Designing an antibody Fv against a Gilliamella acyl carrier protein

How do you grip a surface that would be content with water? This site on a Gilliamella acyl carrier protein is largely helical and rich in asparagines and acids, with hydrophobic side chains scattered between them. A binder must compensate for every polar group it buries.

Here is the target: MTNVKNIKNEIVSLLVNNYGIDNENLTNGVTFQQLGIDSIVILDIHFDIEQKFEIDIPEGDINVQQNLTDLVCYLENRNK

And here is our starting Fv: VH: EVQLVESGGGLVKPGGSLKLSCTASGFTFSNYRMSWVRQTPEKRLEWVAFINPRGTLSYYPDTVKGRFTISRDNAENTLYLQMSSLKSEDTAIYYCARKGHALFEYWGLGTTLTVSS VL: DIQMTQSPSSLSASLGGRVTITCKASQDIGGLLAWYQHKPGKGPRLLIHYADELEPGIPSRFSGSGSGRDYSFSISNLEPEDVATYYCLQYLSPSSFGAGTKLELK

Backbone model:
């Protein structure tokens, strides 16, 4: 994985700046589905994350049922 | 080589409308997020529009929301900014920018909009 | 939204000299700060991301540092081509620019 200083901050930056999500909604445990992210948009997020972190992520491991904490934990565990 | 060429700027009266274009080359346009960023006469930089690669998601700061519309034609490698209800504070140089992971990585040369009586 | 306070608004320096520009964020931005160079008649150019990581092809006389709310950008061994306006950009949420610093040579 490339030199990423803070996985959470990078994911927040991506979601807010490239997907228009309100940062305040990300801190309340709201799932991506509840934020209005559909199965097509989640694939775009999946691809962005693979490119940013230079890793391969199996399809379905990032999905709309997750919230920010779930995604950050997943990525931190991939780093080990 | 990445190239972004803006056009369509000009002089418009308050309340008027204008459409800007940006032609892209040197990269696969349809794979990239695009944005419009403007430089005011005071030399401040402000982003004014964002669009995802497919053109299905777009968003704007409150200052232009409801007045500006970003769109793209991926078959023609062209980005657009439709501006309406123009105000004097919209006077600026408008840049087309390719957006990476949250950063404006490549910019065009800009096109100037002047909104004046 | 996150406000960026950039200083100074302008400065003059001699060839071969060193200058430092600062940006202070209204809240902790976790190092998600970039620096841009803007010359008249051209588009802005990305120099640094992650506060201190130079973009490919950017000379090592450009540097950045900082954390939390406080960030600095420096140019050493100033050259004539460094005459420009420099901007910081925070990109944590939502992206916003500093007001810019105009650099001139004496």
């Amino acid at each position: 994985m490339t030199n990423v200083k803070n996985i959470k901050n990078e994911i927040v930056s991506l979601l807010v700046n490239n997907y228009g999500i309100d940062n305040e909604n990300l801190t309340n445990g709201v799932t991506f589905q509840q934020l209005g992210i559909d199965s097509i948009v989640i694939l775009d997020i999946h691809f962005d994350i693979e490119q940013k972190f230079e890793i391969d992520i199996p399809e379905g491991d990032i999905n709309v049922q997750q919230n920010l904490t779930d995604l950050v934990c997943y990525l931190e565990n991939r780093n080990k | 080589e990445v190239q972004l060429v803006e056009s369509g700027g000009g002089l418009v009266k308050p309340g008027g409308s204008l459409k800007l274009s940006c032609t892209a080359s040197g990269f696969t346009f349809s794979n990239y997020r695009m944005s419009w960023v403007r430089q005011t006469p005071e030399k401040r930089l402000e982003w004014v529009a964002f669009i995802n690669p497919r053109g299905t998601l777009s968003y704007y700061p409150d200052t232009v929301k409801g007045r500006f519309t970003i769109s793209r034609d991926n078959a023609e490698n062209t980005l657009y900014l439709q501006m309406s209800s123009l105000k004097s504070e919209d006077t600026a140089i408008y840049y087309c920018a390719r957006k990476g992971h949250a950063l404006f990585e490549y910019w065009g040369l800009g096109t100037t909009l002047t909104v004046s009586s | 939204d996150i406000q960026m306070t950039q200083s100074p608004s302008s400065l003059s320096a001699s060839l071969g000299g060193r200058v430092t520009i600062t940006c202070k964020a209204s809240q902790d931005i976790g190092g998600l700060l970039a620096w841009y160079q803007h010359k008249p008649g051209k588009g802005p150019r990305l120099l640094i991301h992650y506060a201190d990581e130079l973009e490919p092809g950017i000379p090592s006389r450009f540097s950045g540092s900082g954390s939390g709310r406080d960030y600095s950008f420096s140019i050493s061994n100033l050259e004539p081509e460094d005459v420009a306006t420099y901007y910081c950009l925070q990109y944590l949420s939502p992206s916003s620019f500093g007001a810019g610093t105009k650099l001139e040579l004496k």

The prefixes H: and L: mark the antibody's heavy and light chains, each numbered sequentially, and unprefixed residues belong to the target. Each mutant is built on, and compared with, the template, our best design so far. All structures and outcomes are computed, with no experimental confirmation.

1. The H:A102T mutant is predicted to bind better. In CDR-H3, alanine only grazes S13, N17 and N18, while threonine packs against S13. Its branched side chain plausibly fills spare room, outweighing a lost hydrogen bond from H:K99 to the N17 backbone. This becomes the template.

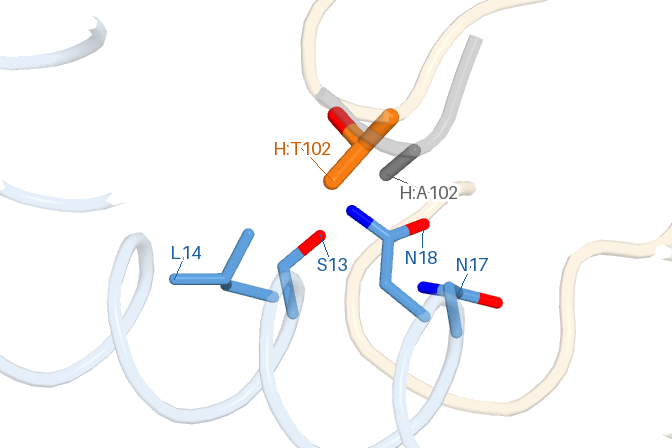
H:A102T near S13, L14, N17 and N18, with the old side chain gray, the new one orange and target residues blue. Throughout, dashed lines are the polar contacts of just the one model drawn; the description keeps to bonds found in a majority of the models.

2. Now take L:L92Y, in CDR-L3. Its modelled binding matches the template's. Tyrosine lies against N9 and V12 just as leucine does, so the larger ring seems to find nothing extra. We keep leucine.

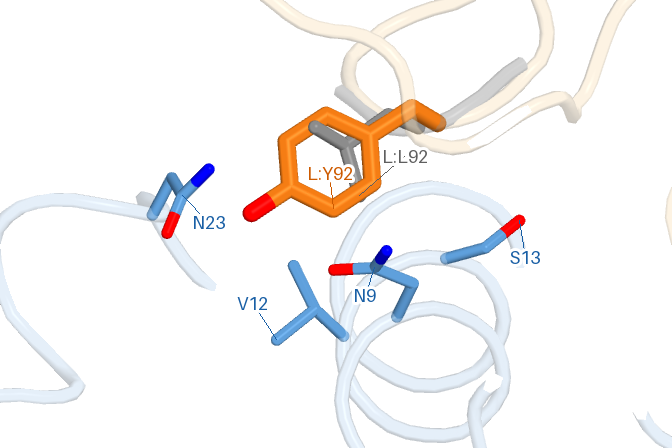
L:L92Y with N9, V12, S13 and N23.

3. After L:P94Y, we expect unchanged affinity. Both residues cover V16 from CDR-L3. Tyrosine adds a backbone hydrogen bond to N17, but L:S95 loses its bonds to N17 and H:K99 its bond to N18. The changes may simply cancel, and proline stays.

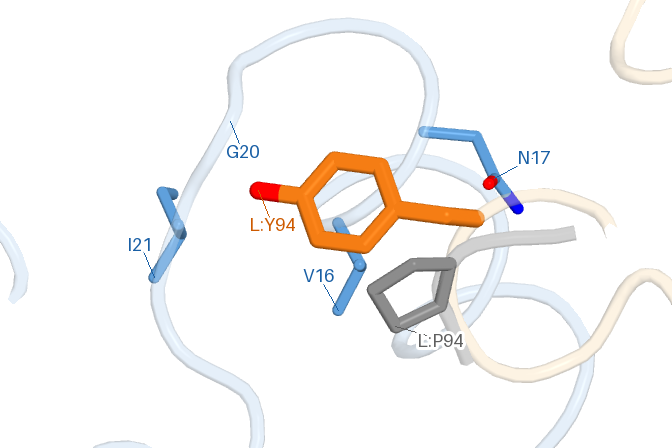
L:P94Y with V16, N17, G20 and I21.

4. The H:R33G mutant is predicted to bind far worse. This CDR-H1 arginine rests on N18 and forms a salt bridge with D48. Glycine can do neither, which may be why no reliable complex emerges.

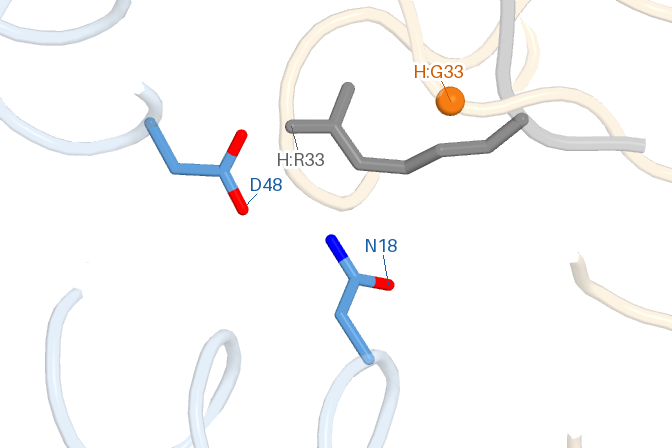
H:R33G with N18 and D48.

5. Consider H:R33K/L:Y50H. This binder is computed to bind more strongly than the template. Lysine preserves the N18 packing and D48 salt bridge. In CDR-L2, histidine keeps tyrosine's hydrogen bond to E10 but gives up its packing on K5 and E10, while H:L57 gains contact with V41. We cannot divide the credit, and both mutations go forward.

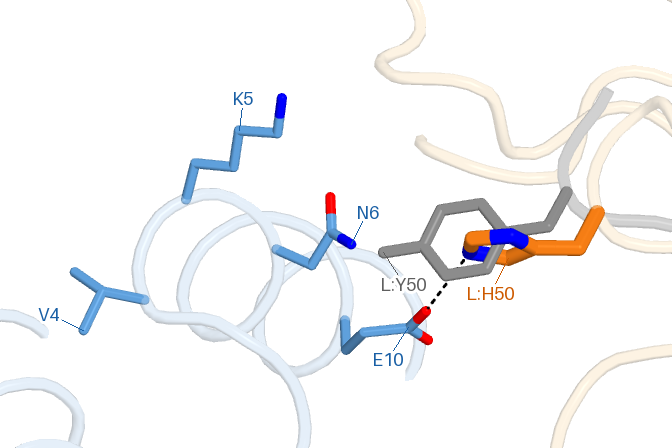
L:Y50H with V4, K5, N6 and E10.

6. After L:Y91G, we expect a large loss of affinity. This CDR-L3 tyrosine bonds to S13 and N17 through its backbone. Glycine has those same atoms, yet the binding mode becomes uncertain, so perhaps a ring is needed to hold the loop in shape.

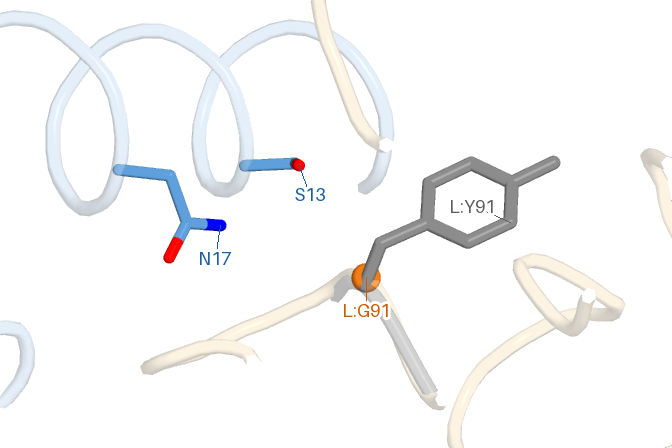
L:Y91G with S13 and N17.

7. The L:S93T mutant is predicted to bind worse. Serine, also in CDR-L3, brushes V16, N17 and N23, whereas threonine makes a backbone hydrogen bond to N17. That sounds like a gain, so the contacts do not explain the loss.

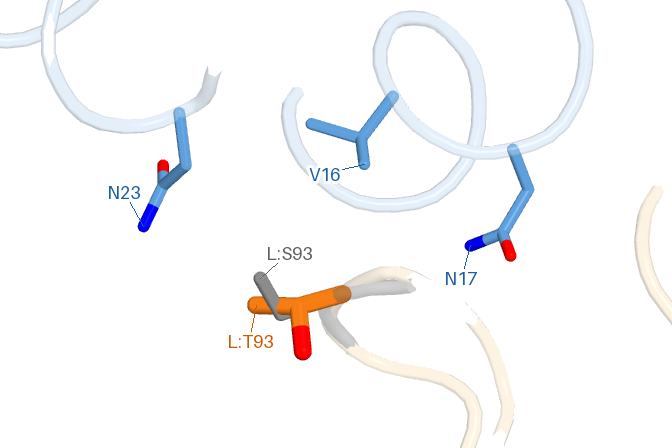
L:S93T with V16, N17 and N23.

8. Next comes H:N52L/H:T102S. Modelled binding is far weaker, with no dependable placement on the target. The first mutation puts a hydrocarbon where a CDR-H2 amide lightly touches the acidic D44. The second removes a methyl from the residue packing on S13. Either could be responsible.

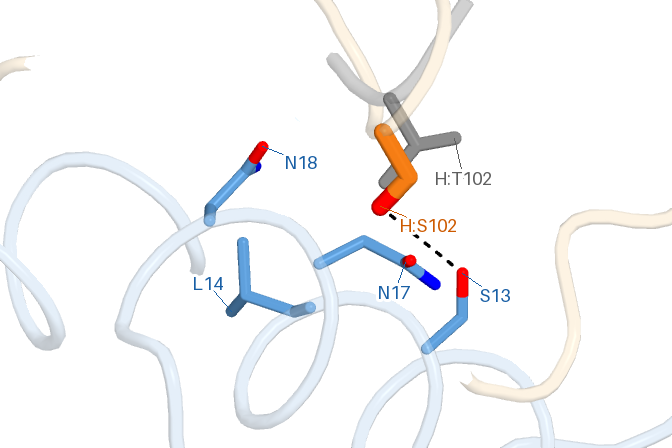
H:T102S with S13, L14, N17 and N18.

9. After H:F50Y, we expect lower affinity. Both rings pack on N18 from CDR-H2. The added hydroxyl may be crowded or poorly solvated, though the contacts do not settle this.

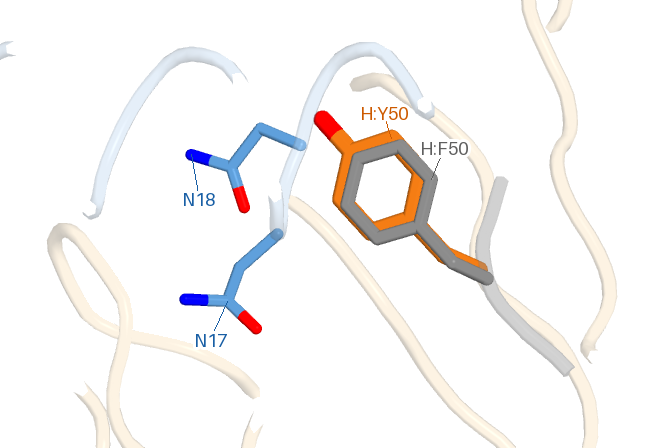
H:F50Y with N17 and N18.

10. The H:L57N mutant is predicted to bind worse. Leucine in CDR-H2 covers Y19 and V41, while asparagine merely skims V41 and D44. A polar amide of similar size is apparently a poor partner for this hydrophobic patch.

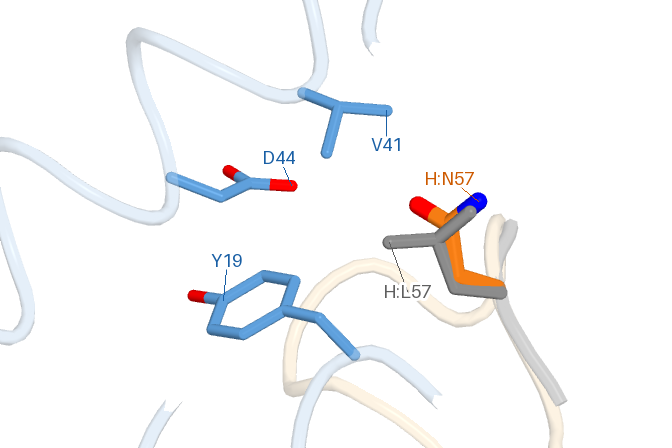
H:L57N with Y19, V41 and D44.

11. Take H:F50L. Computed binding is weaker than the template's. Leucine still reaches N18, but packing is lost between H:L57 and Y19, H:Y59 and N18, and L:L92 and V12. Together with the tyrosine result, this suggests that a flat, nonpolar ring best supports the surrounding interface.

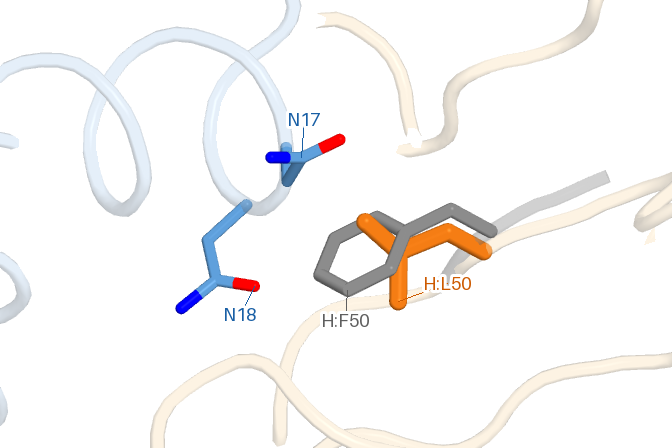
H:F50L with N17 and N18.

12. After H:F50G/H:Y59S, we expect affinity to fall sharply. The two CDR-H2 rings together cover N18, Y19 and G20. Glycine makes no lasting contact, serine only grazes N17 and G20, and L:L92 leaves V12. Lost aromatic packing is the likely cause, though we cannot apportion it.

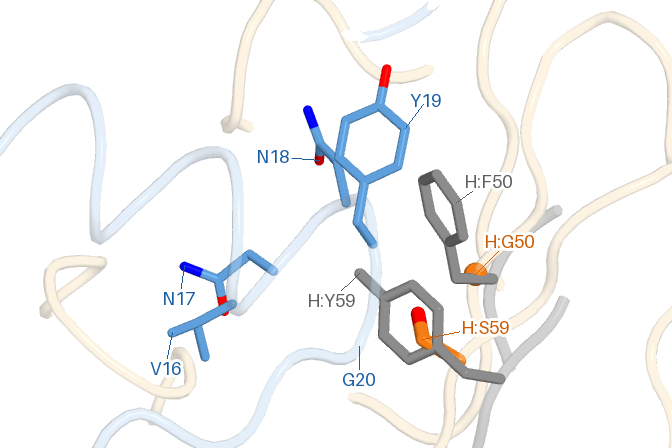
H:F50G/H:Y59S with V16, N17, N18, Y19 and G20.

13. The H:F50L/L:P94F mutant is predicted to bind far worse. The original residues sit on N18 and V16, respectively, but the mutant has no credible docked arrangement. H:F50L alone costs less, so L:P94F seems to add harm in this combination. Bulk alone is a doubtful explanation, since tyrosine is tolerated there on an earlier template.

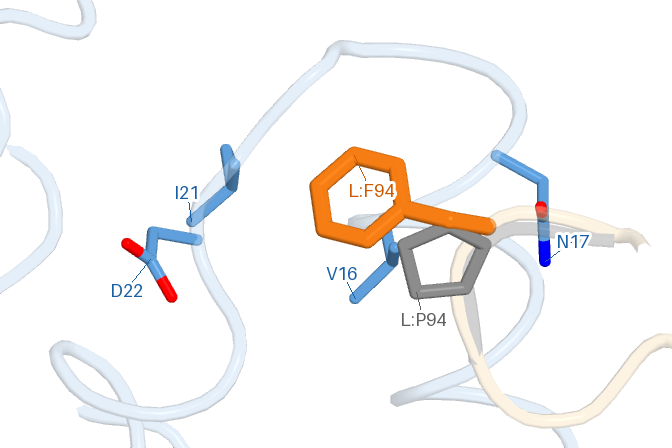
L:P94F with V16, N17, I21 and D22.

14. Now consider L:G30N, in CDR-L1. Modelled binding is far weaker, and the complex becomes uncertain. Glycine makes only glancing contact with N6 and N9. There may be no room for a side chain, or the loop may need a backbone conformation that glycine favors.

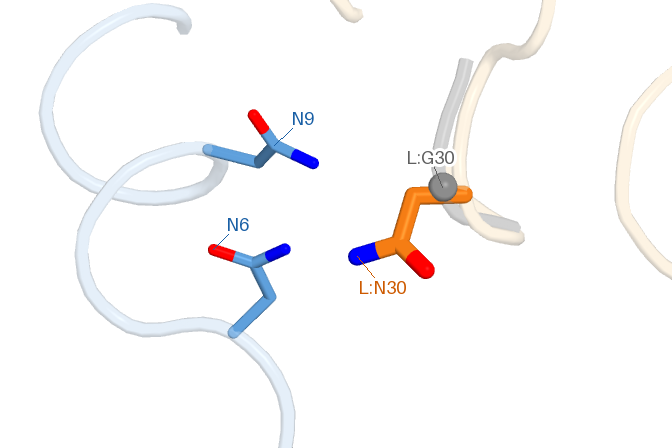
L:G30N with N6 and N9.

15. After H:G100D, we expect a gain in affinity. Neither residue holds a steady contact with the target, but nearby H:T102 gains a hydrogen bond to S13 and packing on N17. Aspartate may therefore act indirectly, by shaping CDR-H3. This is our new template.

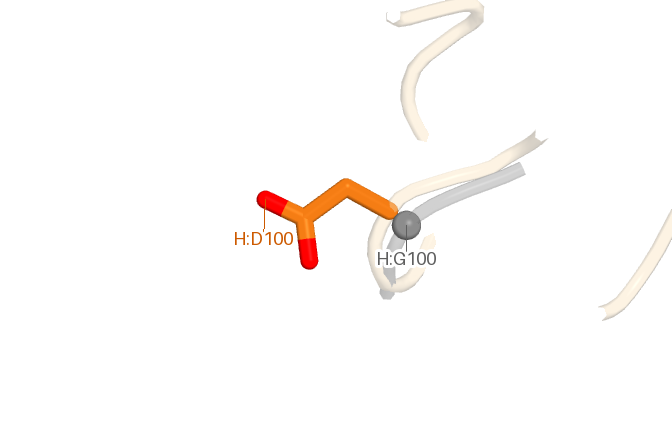
H:G100D, with no target residue close enough to be drawn.

16. The H:H101F/L:S95A mutant is predicted to bind about equally. In CDR-H3, histidine packs on Q51 and K52, whereas phenylalanine spans E10, L14, D48 and K52, keeping the backbone bond to N18. In CDR-L3, alanine retains serine's backbone bond to N17 but loses the side-chain one. With other contacts also shifting, gains and losses may balance. Neither mutation is kept.

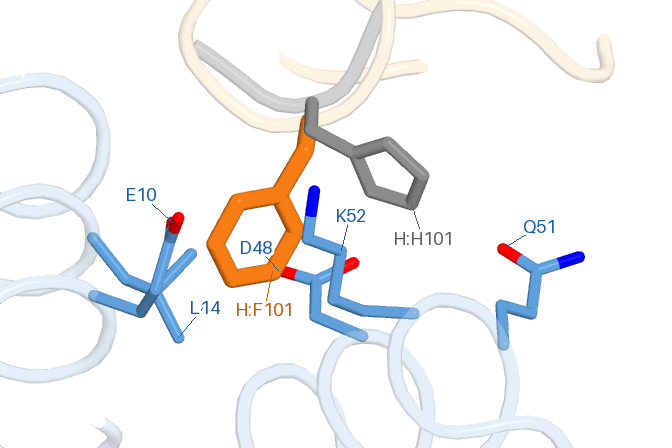
H:H101F with E10, L14, D48, Q51 and K52.

17. Take H:H101F/L:Y91H. Computed binding is stronger than the template's. Phenylalanine again spreads over E10, L14, D48 and K52, plausibly suiting the leucine and the carbon stems of the charged residues. Histidine supplies a ring and keeps tyrosine's backbone bonds to S13 and N17, while L:L92 gains one to N17. Neither mutation is tested alone, and both go forward.

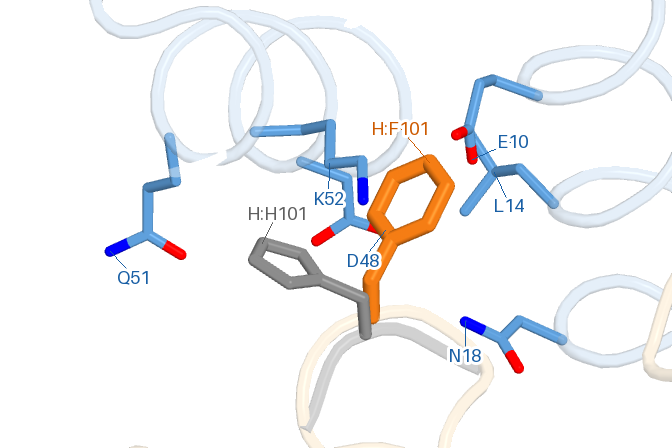
H:H101F with E10, L14, N18, D48, Q51 and K52.

18. After H:T56H/L:S95A, we expect affinity on a par with the template. Threonine in CDR-H2 has no stable target contact, while histidine hydrogen-bonds to D44. Alanine again loses the side-chain bond to N17, and a backbone bond to N17 passes from L:L92 to L:S93, which leaves V16. This may be an even trade, and the template stands.

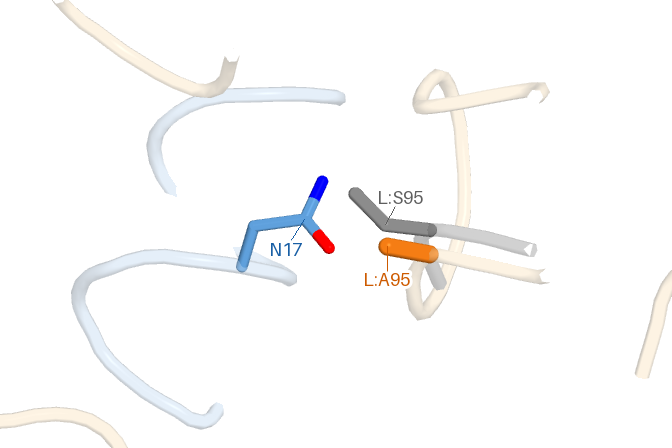
L:S95A with N17.

Our best design is therefore mutant 17, carrying H:R33K/H:G100D/H:H101F/H:A102T/L:Y50H/L:Y91H. It has a confidently modelled interface and is predicted to bind far better than the start.

Here is its sequence: VH: EVQLVESGGGLVKPGGSLKLSCTASGFTFSNYKMSWVRQTPEKRLEWVAFINPRGTLSYYPDTVKGRFTISRDNAENTLYLQMSSLKSEDTAIYYCARKDFTLFEYWGLGTTLTVSS VL: DIQMTQSPSSLSASLGGRVTITCKASQDIGGLLAWYQHKPGKGPRLLIHHADELEPGIPSRFSGSGSGRDYSFSISNLEPEDVATYYCLQHLSPSSFGAGTKLELK

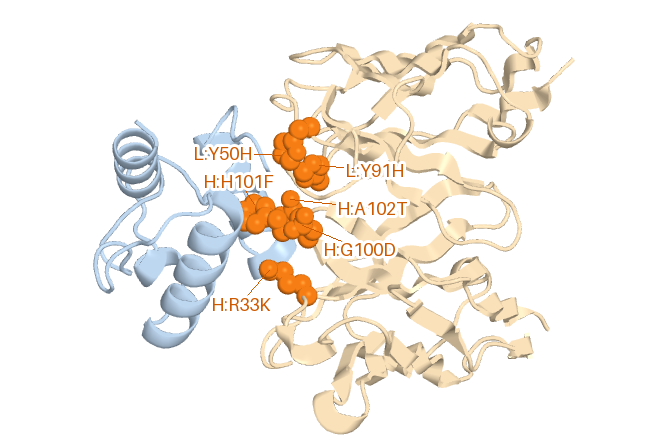
The final complex, with the target pale blue, the binder pale orange and side chains that differ from the start as orange spheres.

So what does this target want? The predictions favor a binder centered on N17 and N18. N17 takes hydrogen bonds from the CDR-L3 backbone and the L:S95 hydroxyl, with a ring at L:91 apparently supporting the loop. N18 is covered by phenylalanine at H:50 and tyrosine at H:59, and bonded by H:K99.

Around that center, the favored design meets D48 with a positive side chain at H:33, D44 with H:R54, and E10 with a hydrogen-bonding ring at L:50. It sets leucine at H:57 against Y19 and V41, phenylalanine at H:101 against L14, and threonine at H:102 against S13, with aspartate at H:100 probably helping indirectly.

The predictions disfavor stripping H:33 or L:91 to glycine, replacing H:F50, making H:57 polar, and enlarging L:G30 or L:S93. Larger rings at L:92 and L:94 bring no predicted benefit, and a new hydrogen bond is no guarantee of one.